The target is a NIPSNAP domain-containing protein from Actinomycetes, and the sequence used here may be a single domain of it. Its site combines strands bearing several charged residues with helices and loops rich in aromatic and aliphatic side chains. The binder is a nanobody, numbered sequentially along its chain. All structures and outcomes here are computed, and none is measured.

Target sequence: MYQLRFYTLRTAEALQDYATVHWPRHIPSLRAFGVTTHGIWTDHDADTHRLVALIAYPDGADPGEVTAAYMASPEFAADMRGFDIGNIVDVEEVLLDPAALSPLS

Starting nanobody: QVQLQESGGGLVQAGGSLRLSCAASGTMLQIGLEGWYRQAPGKEREFVATIPNERNFNYADSVKGRFTISRDNAKNTVYLQMNSLKPEDTAVYYCAVKWYFFPPSDYWGQGTQVTVSS

Modelled complex:
Amino acid sequence: MYQLRFYTLRTAEALQDYATVHWPRHIPSLRAFGVTTHGIWTDHDADTHRLVALIAYPDGADPGEVTAAYMASPEFAADMRGFDIGNIVDVEEVLLDPAALSPLS
Amino acid sequence: QVQLQESGGGLVQAGGSLRLSCAASGTMLQIGLEGWYRQAPGKEREFVATIPNERNFNYADSVKGRFTISRDNAKNTVYLQMNSLKPEDTAVYYCAVKWYFFPPSDYWGQGTQVTVSS
Repeated sequence: MYQLRFYTLRTAEALQDYATVHWPRHIPSLRAFGVTTHGIWTDHDADTHRLVALIAYPDGADPGEVTAAYMASPEFAADMRGFDIGNIVDVEEVLLDPAALSPLS
Repeated sequence: QVQLQESGGGLVQAGGSLRLSCAASGTMLQIGLEGWYRQAPGKEREFVATIPNERNFNYADSVKGRFTISRDNAKNTVYLQMNSLKPEDTAVYYCAVKWYFFPPSDYWGQGTQVTVSS
């Protein structure tokens, strides 16, 4: 099961920090919980201050259960160290099933 | 489980004020992003305001300077103070708690109608 996650940040500086400091920490930590990060992008429209991530949960895993385990972990606490949650304006998410013949399946 | 209940909507003349309340029942969620969204007839639901913590407040450009989001932790309630209301603010207003990591469910209230007459 795949998920798109959209994070809107308050400023361009907060977006850059989230994309270059905190998401690189999330990637190996999520992998240890069986979650693959396929990509992290910033919106081409610089005024949006938006980060987009595509992740995949392990086959047969409950995304909520995996997420709860990660959030309870010392890895999550370390990954969020120095992150100011006040810079998050909005979060959106979409769970996705691969279409037939999708290159990611 | 969290349940959200909006109140405070109604009919008001342009230039008037309303205060919306969103009472949360159930377990207090410390990592959720609390906010207000609105949907006018024939339009998609849009972002209005969010309050990630006690010192940070985010607003859509269309409401900045007129609307104020706040939180009363003791009452487990989020407010939206709406001043200088315009007919364009007419919509159903929803409160929501959005999760950074818990797919697929955000928590949404049932909505409260705000109608601004000219």

In the starting model, the nanobody's CDR3 loop reaches the target's Arg5, Tyr7, Met71 and Phe76, while CDR2 and the framework lie along the stretch from Gly86 to Asp90. Each variant is made from, and compared with, the best design so far, called the incumbent.

Applied to the starting design, D106T in CDR3 is predicted to disfavor binding. Asp106 sits near the target's Glu93, so a neutral threonine might be thought to relieve repulsion. Yet the variant cannot be placed reliably on the target, and the contacts do not explain why.

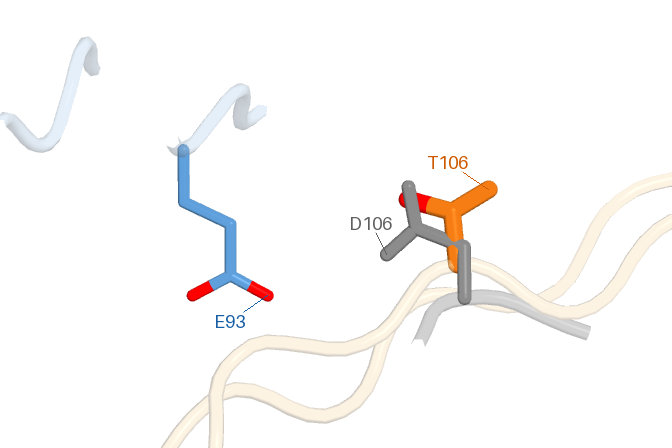
D106T beside the target's Glu93, with the variant laid onto the earlier pose (old side chain gray, new one orange, target residues blue). Each close-up shows one of several predicted models, with close polar atoms joined by dashes; some don't hold up in repeat predictions, and the text doesn't count them.

T50P in CDR2 is expected to weaken binding. Thr50 hydrogen-bonds to the backbone of the target's Val89. Proline has no hydroxyl and constrains the main chain, either of which could account for the variant's uncertain pose.

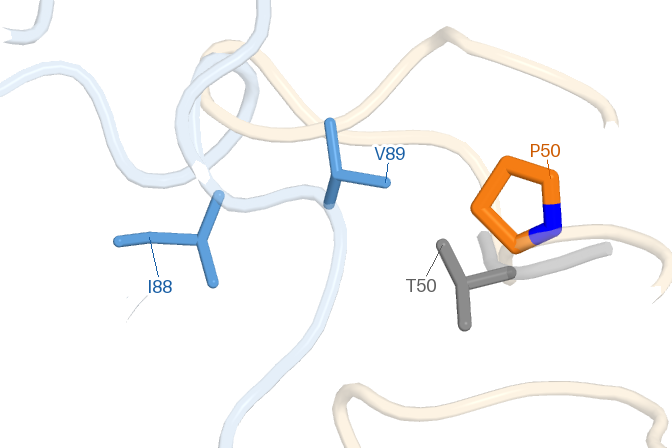
T50P near the target's Ile88 and Val89, with the variant laid onto the earlier pose.

Variant Y100L, in CDR3, behaves in the model as an improved binder and becomes the incumbent. Leucine keeps the tyrosine's backbone hydrogen bonds to the target's Arg5 and Tyr7 and its contact with Ile85 and Ile88, while exchanging Val91 for Met80. A smaller, wholly nonpolar side chain probably fits this hydrophobic patch better.

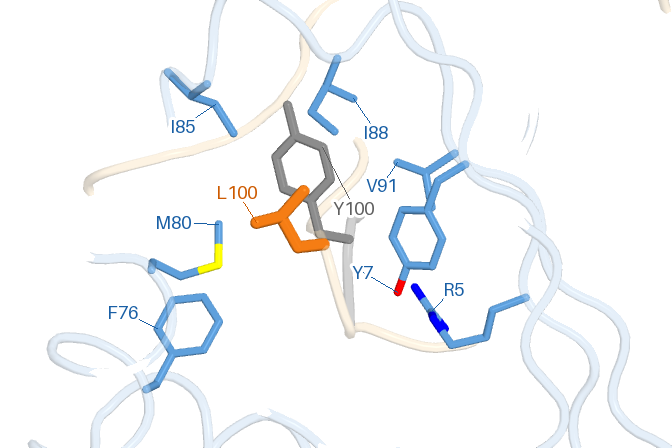
Y100L among the target's Arg5, Tyr7, Met80, Ile85, Ile88 and Val91.

Applied to the incumbent, S105W in CDR3 is computed to be binding-neutral and is not retained. Ser105 only grazes the target's Glu93, and tryptophan finds no consistent partner, so its extra surface apparently goes unused.

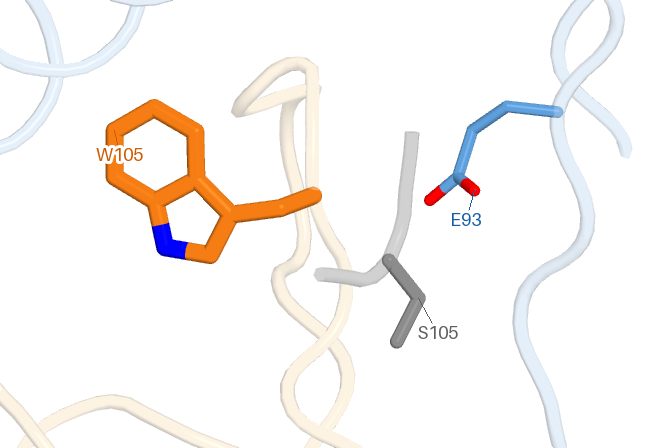
S105W beside the target's Glu93.

N58K in CDR2 with S105T in CDR3 is expected to weaken binding greatly, and no dependable pose emerges. Asn58 hydrogen-bonds to the target's Arg10 and rests against Val89. Lysine would bring a positive charge toward that arginine, a likelier cause than a small change at the peripheral Ser105, although neither edit is tested alone.

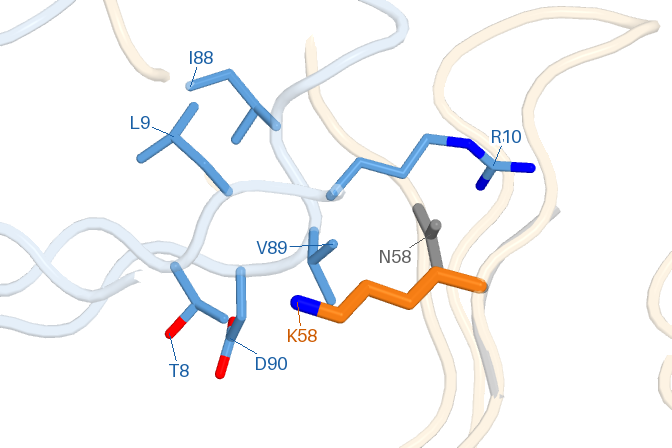
N58K near the target's Arg10, Val89 and Asp90, with the variant laid onto the earlier pose.

The variant combining L33F in CDR1 with F101N in CDR3 is modelled as a compromised binder. Phe33 extends the leucine's contact with the target's Asp90 to Ile85, Ile88 and Val91. Phe101, however, occupies a largely hydrophobic pocket formed by the target's Trp23, His26, Thr67, Tyr70, Met71 and Phe76. Asparagine gives up most of this for hydrogen bonds to Tyr7, Tyr18 and His26, and the gains seemingly fail to repay the lost burial.

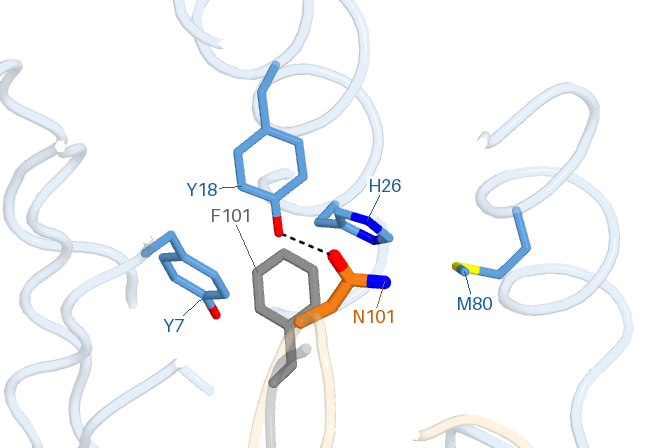
F101N with the target's Tyr7, Tyr18, His26 and Met80, the old binder laid onto the new pose.

Applied together, P52F in CDR2 and P103A in CDR3 are predicted to disfavor binding strongly, leaving the pose unresolved. Pro52 lies against the target's Gly86, where a phenyl ring may lack room. Pro103 only brushes the target, near Gln3 and Glu93, but may hold the loop in shape. Their effects cannot be separated.

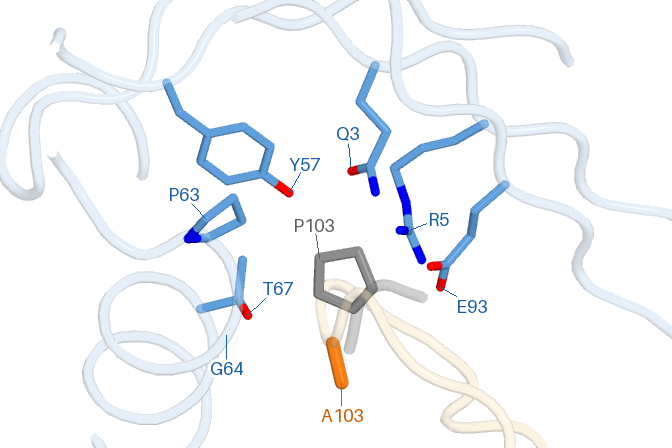
P103A near the target's Gln3, Arg5, Tyr57, Thr67 and Glu93.

L100P with F101W is expected to weaken binding severely, and the model finds no trustworthy placement. Proline lacks the amide hydrogen that Leu100 may use in its backbone bonds to the target's Arg5 and Tyr7, while tryptophan may overfill the pocket that holds Phe101.

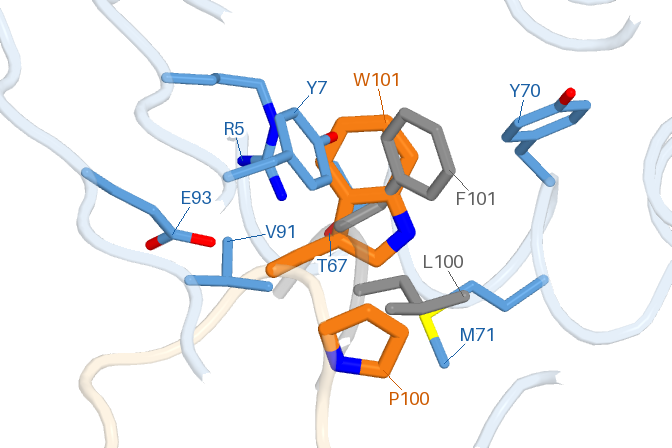
L100P and F101W near the target's Arg5, Tyr7, Tyr70 and Met71.

Variant F101S is modelled as a poorer binder, with an uncertain pose. This edit isolates position 101: a small polar serine cannot replace the ring's contacts with the target's Trp23, Tyr70 and Phe76, which suggests that filling this pocket anchors the loop.

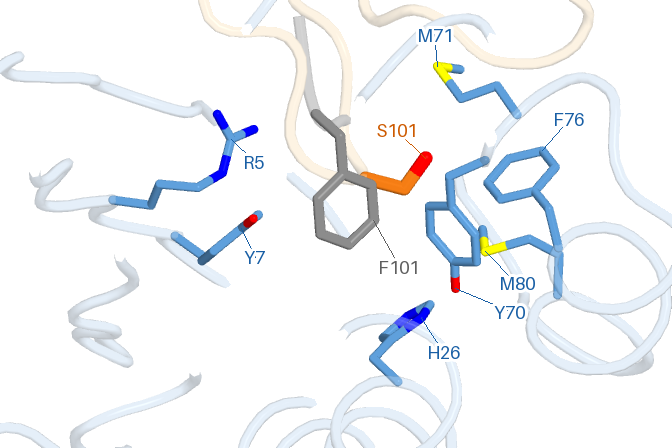
F101S near the target's His26, Tyr70, Met71 and Phe76.

Applied to the incumbent, N56D in CDR2 with F101E is predicted to disfavor binding heavily, and no reliable complex results. Asn56 contacts the target's Gly86, and the effect of a charge there is unclear. Glutamate at 101 would put a carboxylate in the hydrophobic pocket, probably at a high cost in desolvation.

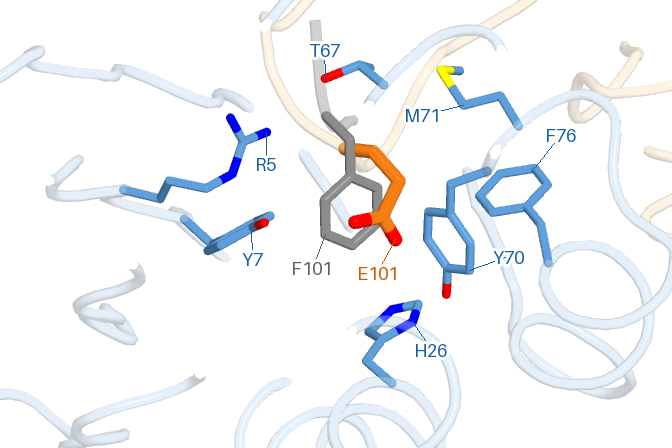
F101E near the target's His26, Tyr70, Met71 and Phe76.

P52L with F102G, in CDR3, is expected to weaken binding. Leucine replaces the compact ring beside the target's Gly86, and glycine removes the side chain that meets Thr67. With the pose in doubt, this variant alone cannot show which matters.

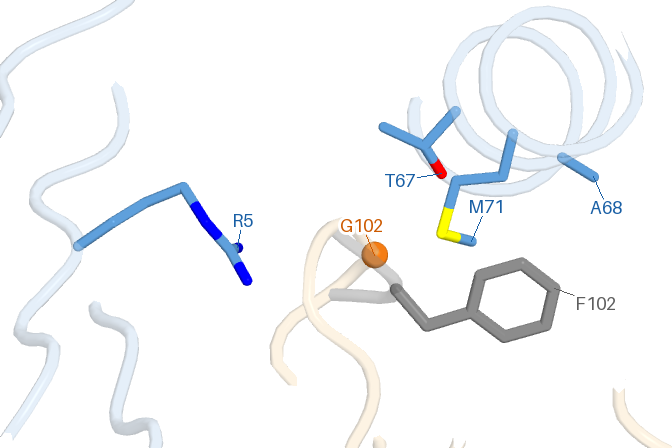
F102G near the target's Arg5, Thr67, Ala68 and Met71.

Variant F102G on its own behaves in the model as an improved binder and is the new incumbent. The contact with the target's Thr67 gives way to backbone hydrogen bonds with Gln3 and Arg5, plausibly because glycine lets the chain approach that strand. The binder's Leu100, Pro103 and Pro104 also gain contacts with Phe76, Gly64 and Leu95, respectively. The previous loss therefore points to P52L.

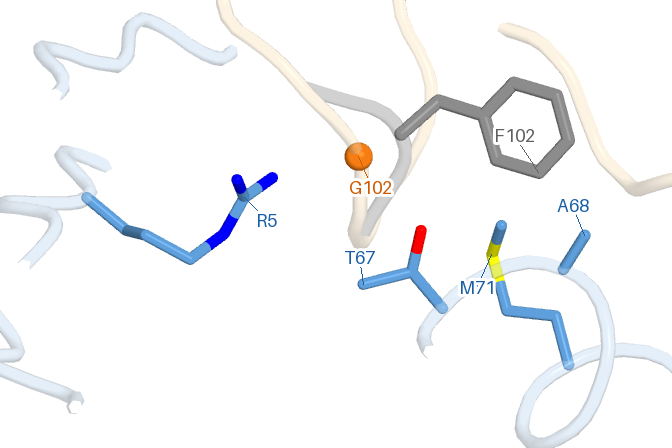
F102G with the target's Arg5, Thr67, Ala68 and Met71.

Applied together, F101Y and P104E in CDR3 are predicted to disfavor binding markedly. Tyr101 hydrogen-bonds to the target's Tyr18 and His26 but loses Leu30, Thr67 and Tyr70, and the binder's Leu100 parts from Phe76 and Met80. Glu104 forfeits the proline's contacts with Glu93 and Leu95. A hydroxyl that shifts the ring, or repulsion from Glu93, could be responsible.

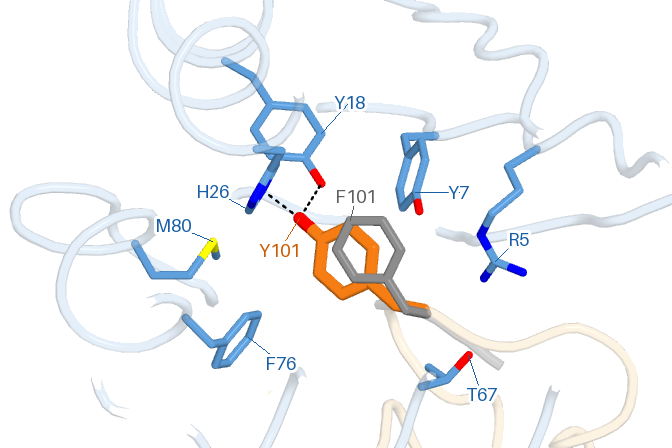
F101Y among the target's Tyr7, Tyr18, His26, Phe76 and Met80.

N56Y with P104W is expected to improve binding, and both edits are carried forward. Tyr56 keeps the contact with the target's Gly86 and adds Arg10, whose flat charged group suits an aromatic neighbor. Trp104 only skims Glu93, where proline met both Glu93 and Leu95, though the binder's Leu100 gains Tyr7 and Pro103 gains Pro63. Neither edit can be credited alone.

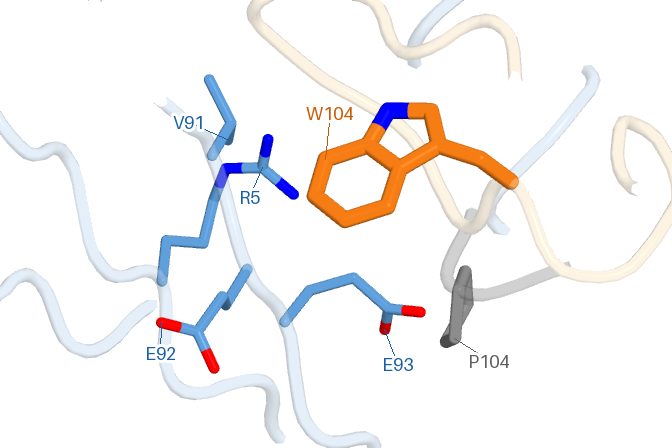
P104W near the target's Arg5, Val91, Glu92 and Glu93, the old binder laid onto the new pose.

The variant pairing I31Y in CDR1 with W99G in CDR3 is modelled as a better binder and takes over as incumbent. Ile31 has no stable contact by this stage, whereas tyrosine nestles against the target's Phe76, Met80 and Phe83. Glycine surrenders the tryptophan's contact with Met71, perhaps making room for that ring. The binder's Trp104 now reaches Met1, while Asn58 loses its hydrogen bond to Arg10 and Leu100 its side-chain contacts with Tyr7 and Phe76.

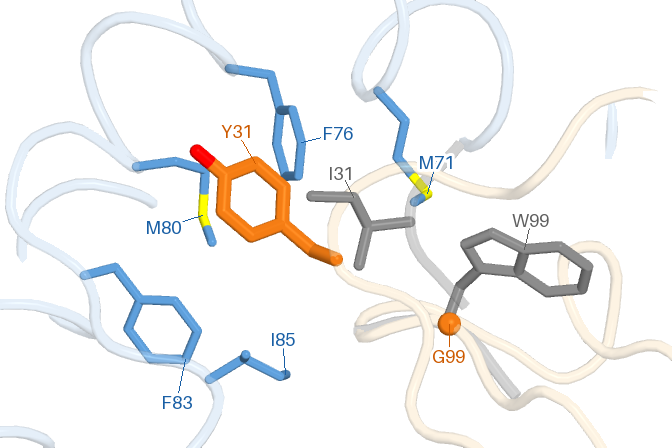
I31Y and W99G near the target's Met71, Phe76, Met80, Phe83 and Ile85.

Applied to the incumbent, L33E with P103V is predicted to disfavor binding sharply, and the pose becomes unreliable. Leu33 lies against the target's Asp90, so glutamate would bring like charges together. Valine removes the ring that meets Glu93 and may loosen the loop.

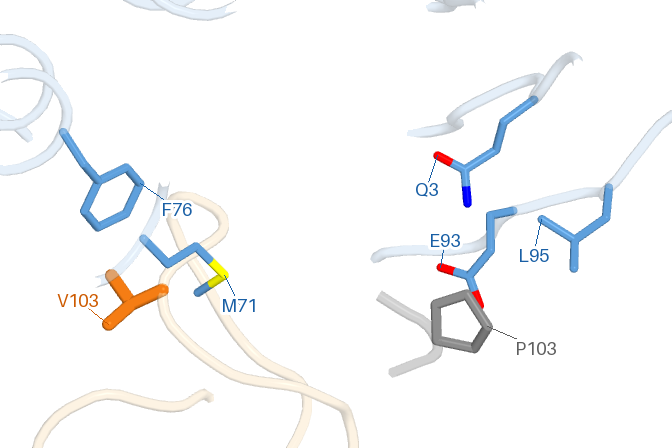
P103V near the target's Gln3, Glu93 and Leu95, with the variant laid onto the earlier pose.

The best design overall carries I31Y, N56Y, W99G, Y100L, F102G and P104W. Its interface is modelled with confidence, and it is predicted to bind far better than the start.

Final nanobody: QVQLQESGGGLVQAGGSLRLSCAASGTMLQYGLEGWYRQAPGKEREFVATIPNERYFNYADSVKGRFTISRDNAKNTVYLQMNSLKPEDTAVYYCAVKGLFGPWSDYWGQGTQVTVSS

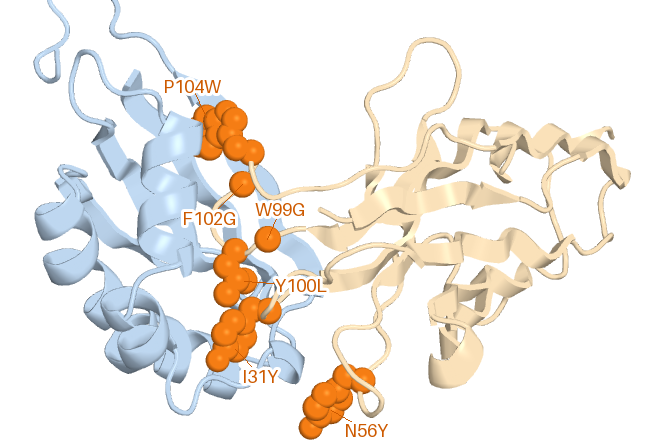
The final complex, target in pale blue and binder in pale orange, with side chains that differ from the start as orange spheres.

Against this target, the predictions favor a CDR3 that bonds through its backbone to the strand bearing Gln3, Arg5 and Tyr7, with leucine at binder position 100 and glycine at 102. Between them, Phe101 fills the pocket lined by the target's Trp23, His26, Tyr70 and Phe76. Aromatic rings extend the interface, though each arrives with a partner edit: the binder's Tyr31, accompanied by Gly99, covers Phe76, Met80 and Phe83; Tyr56 meets Arg10; and Trp104 finally lies among Met1, Gln3, Tyr57, Pro63, Gly64 and Leu95.

A second anchor persists from the start. The binder's Lys98 forms a salt bridge and Tyr37 a hydrogen bond with the target's Asp90, while Thr50 bonds to the backbone of Val89. The predictions argue against replacing Phe101, Thr50, Pro52 or, less explicably, Asp106. More tentatively, since the evidence comes from paired edits, they also discourage losing Pro103, introducing proline at 100, and placing like charges beside the target's Arg10, Asp90 or Glu93.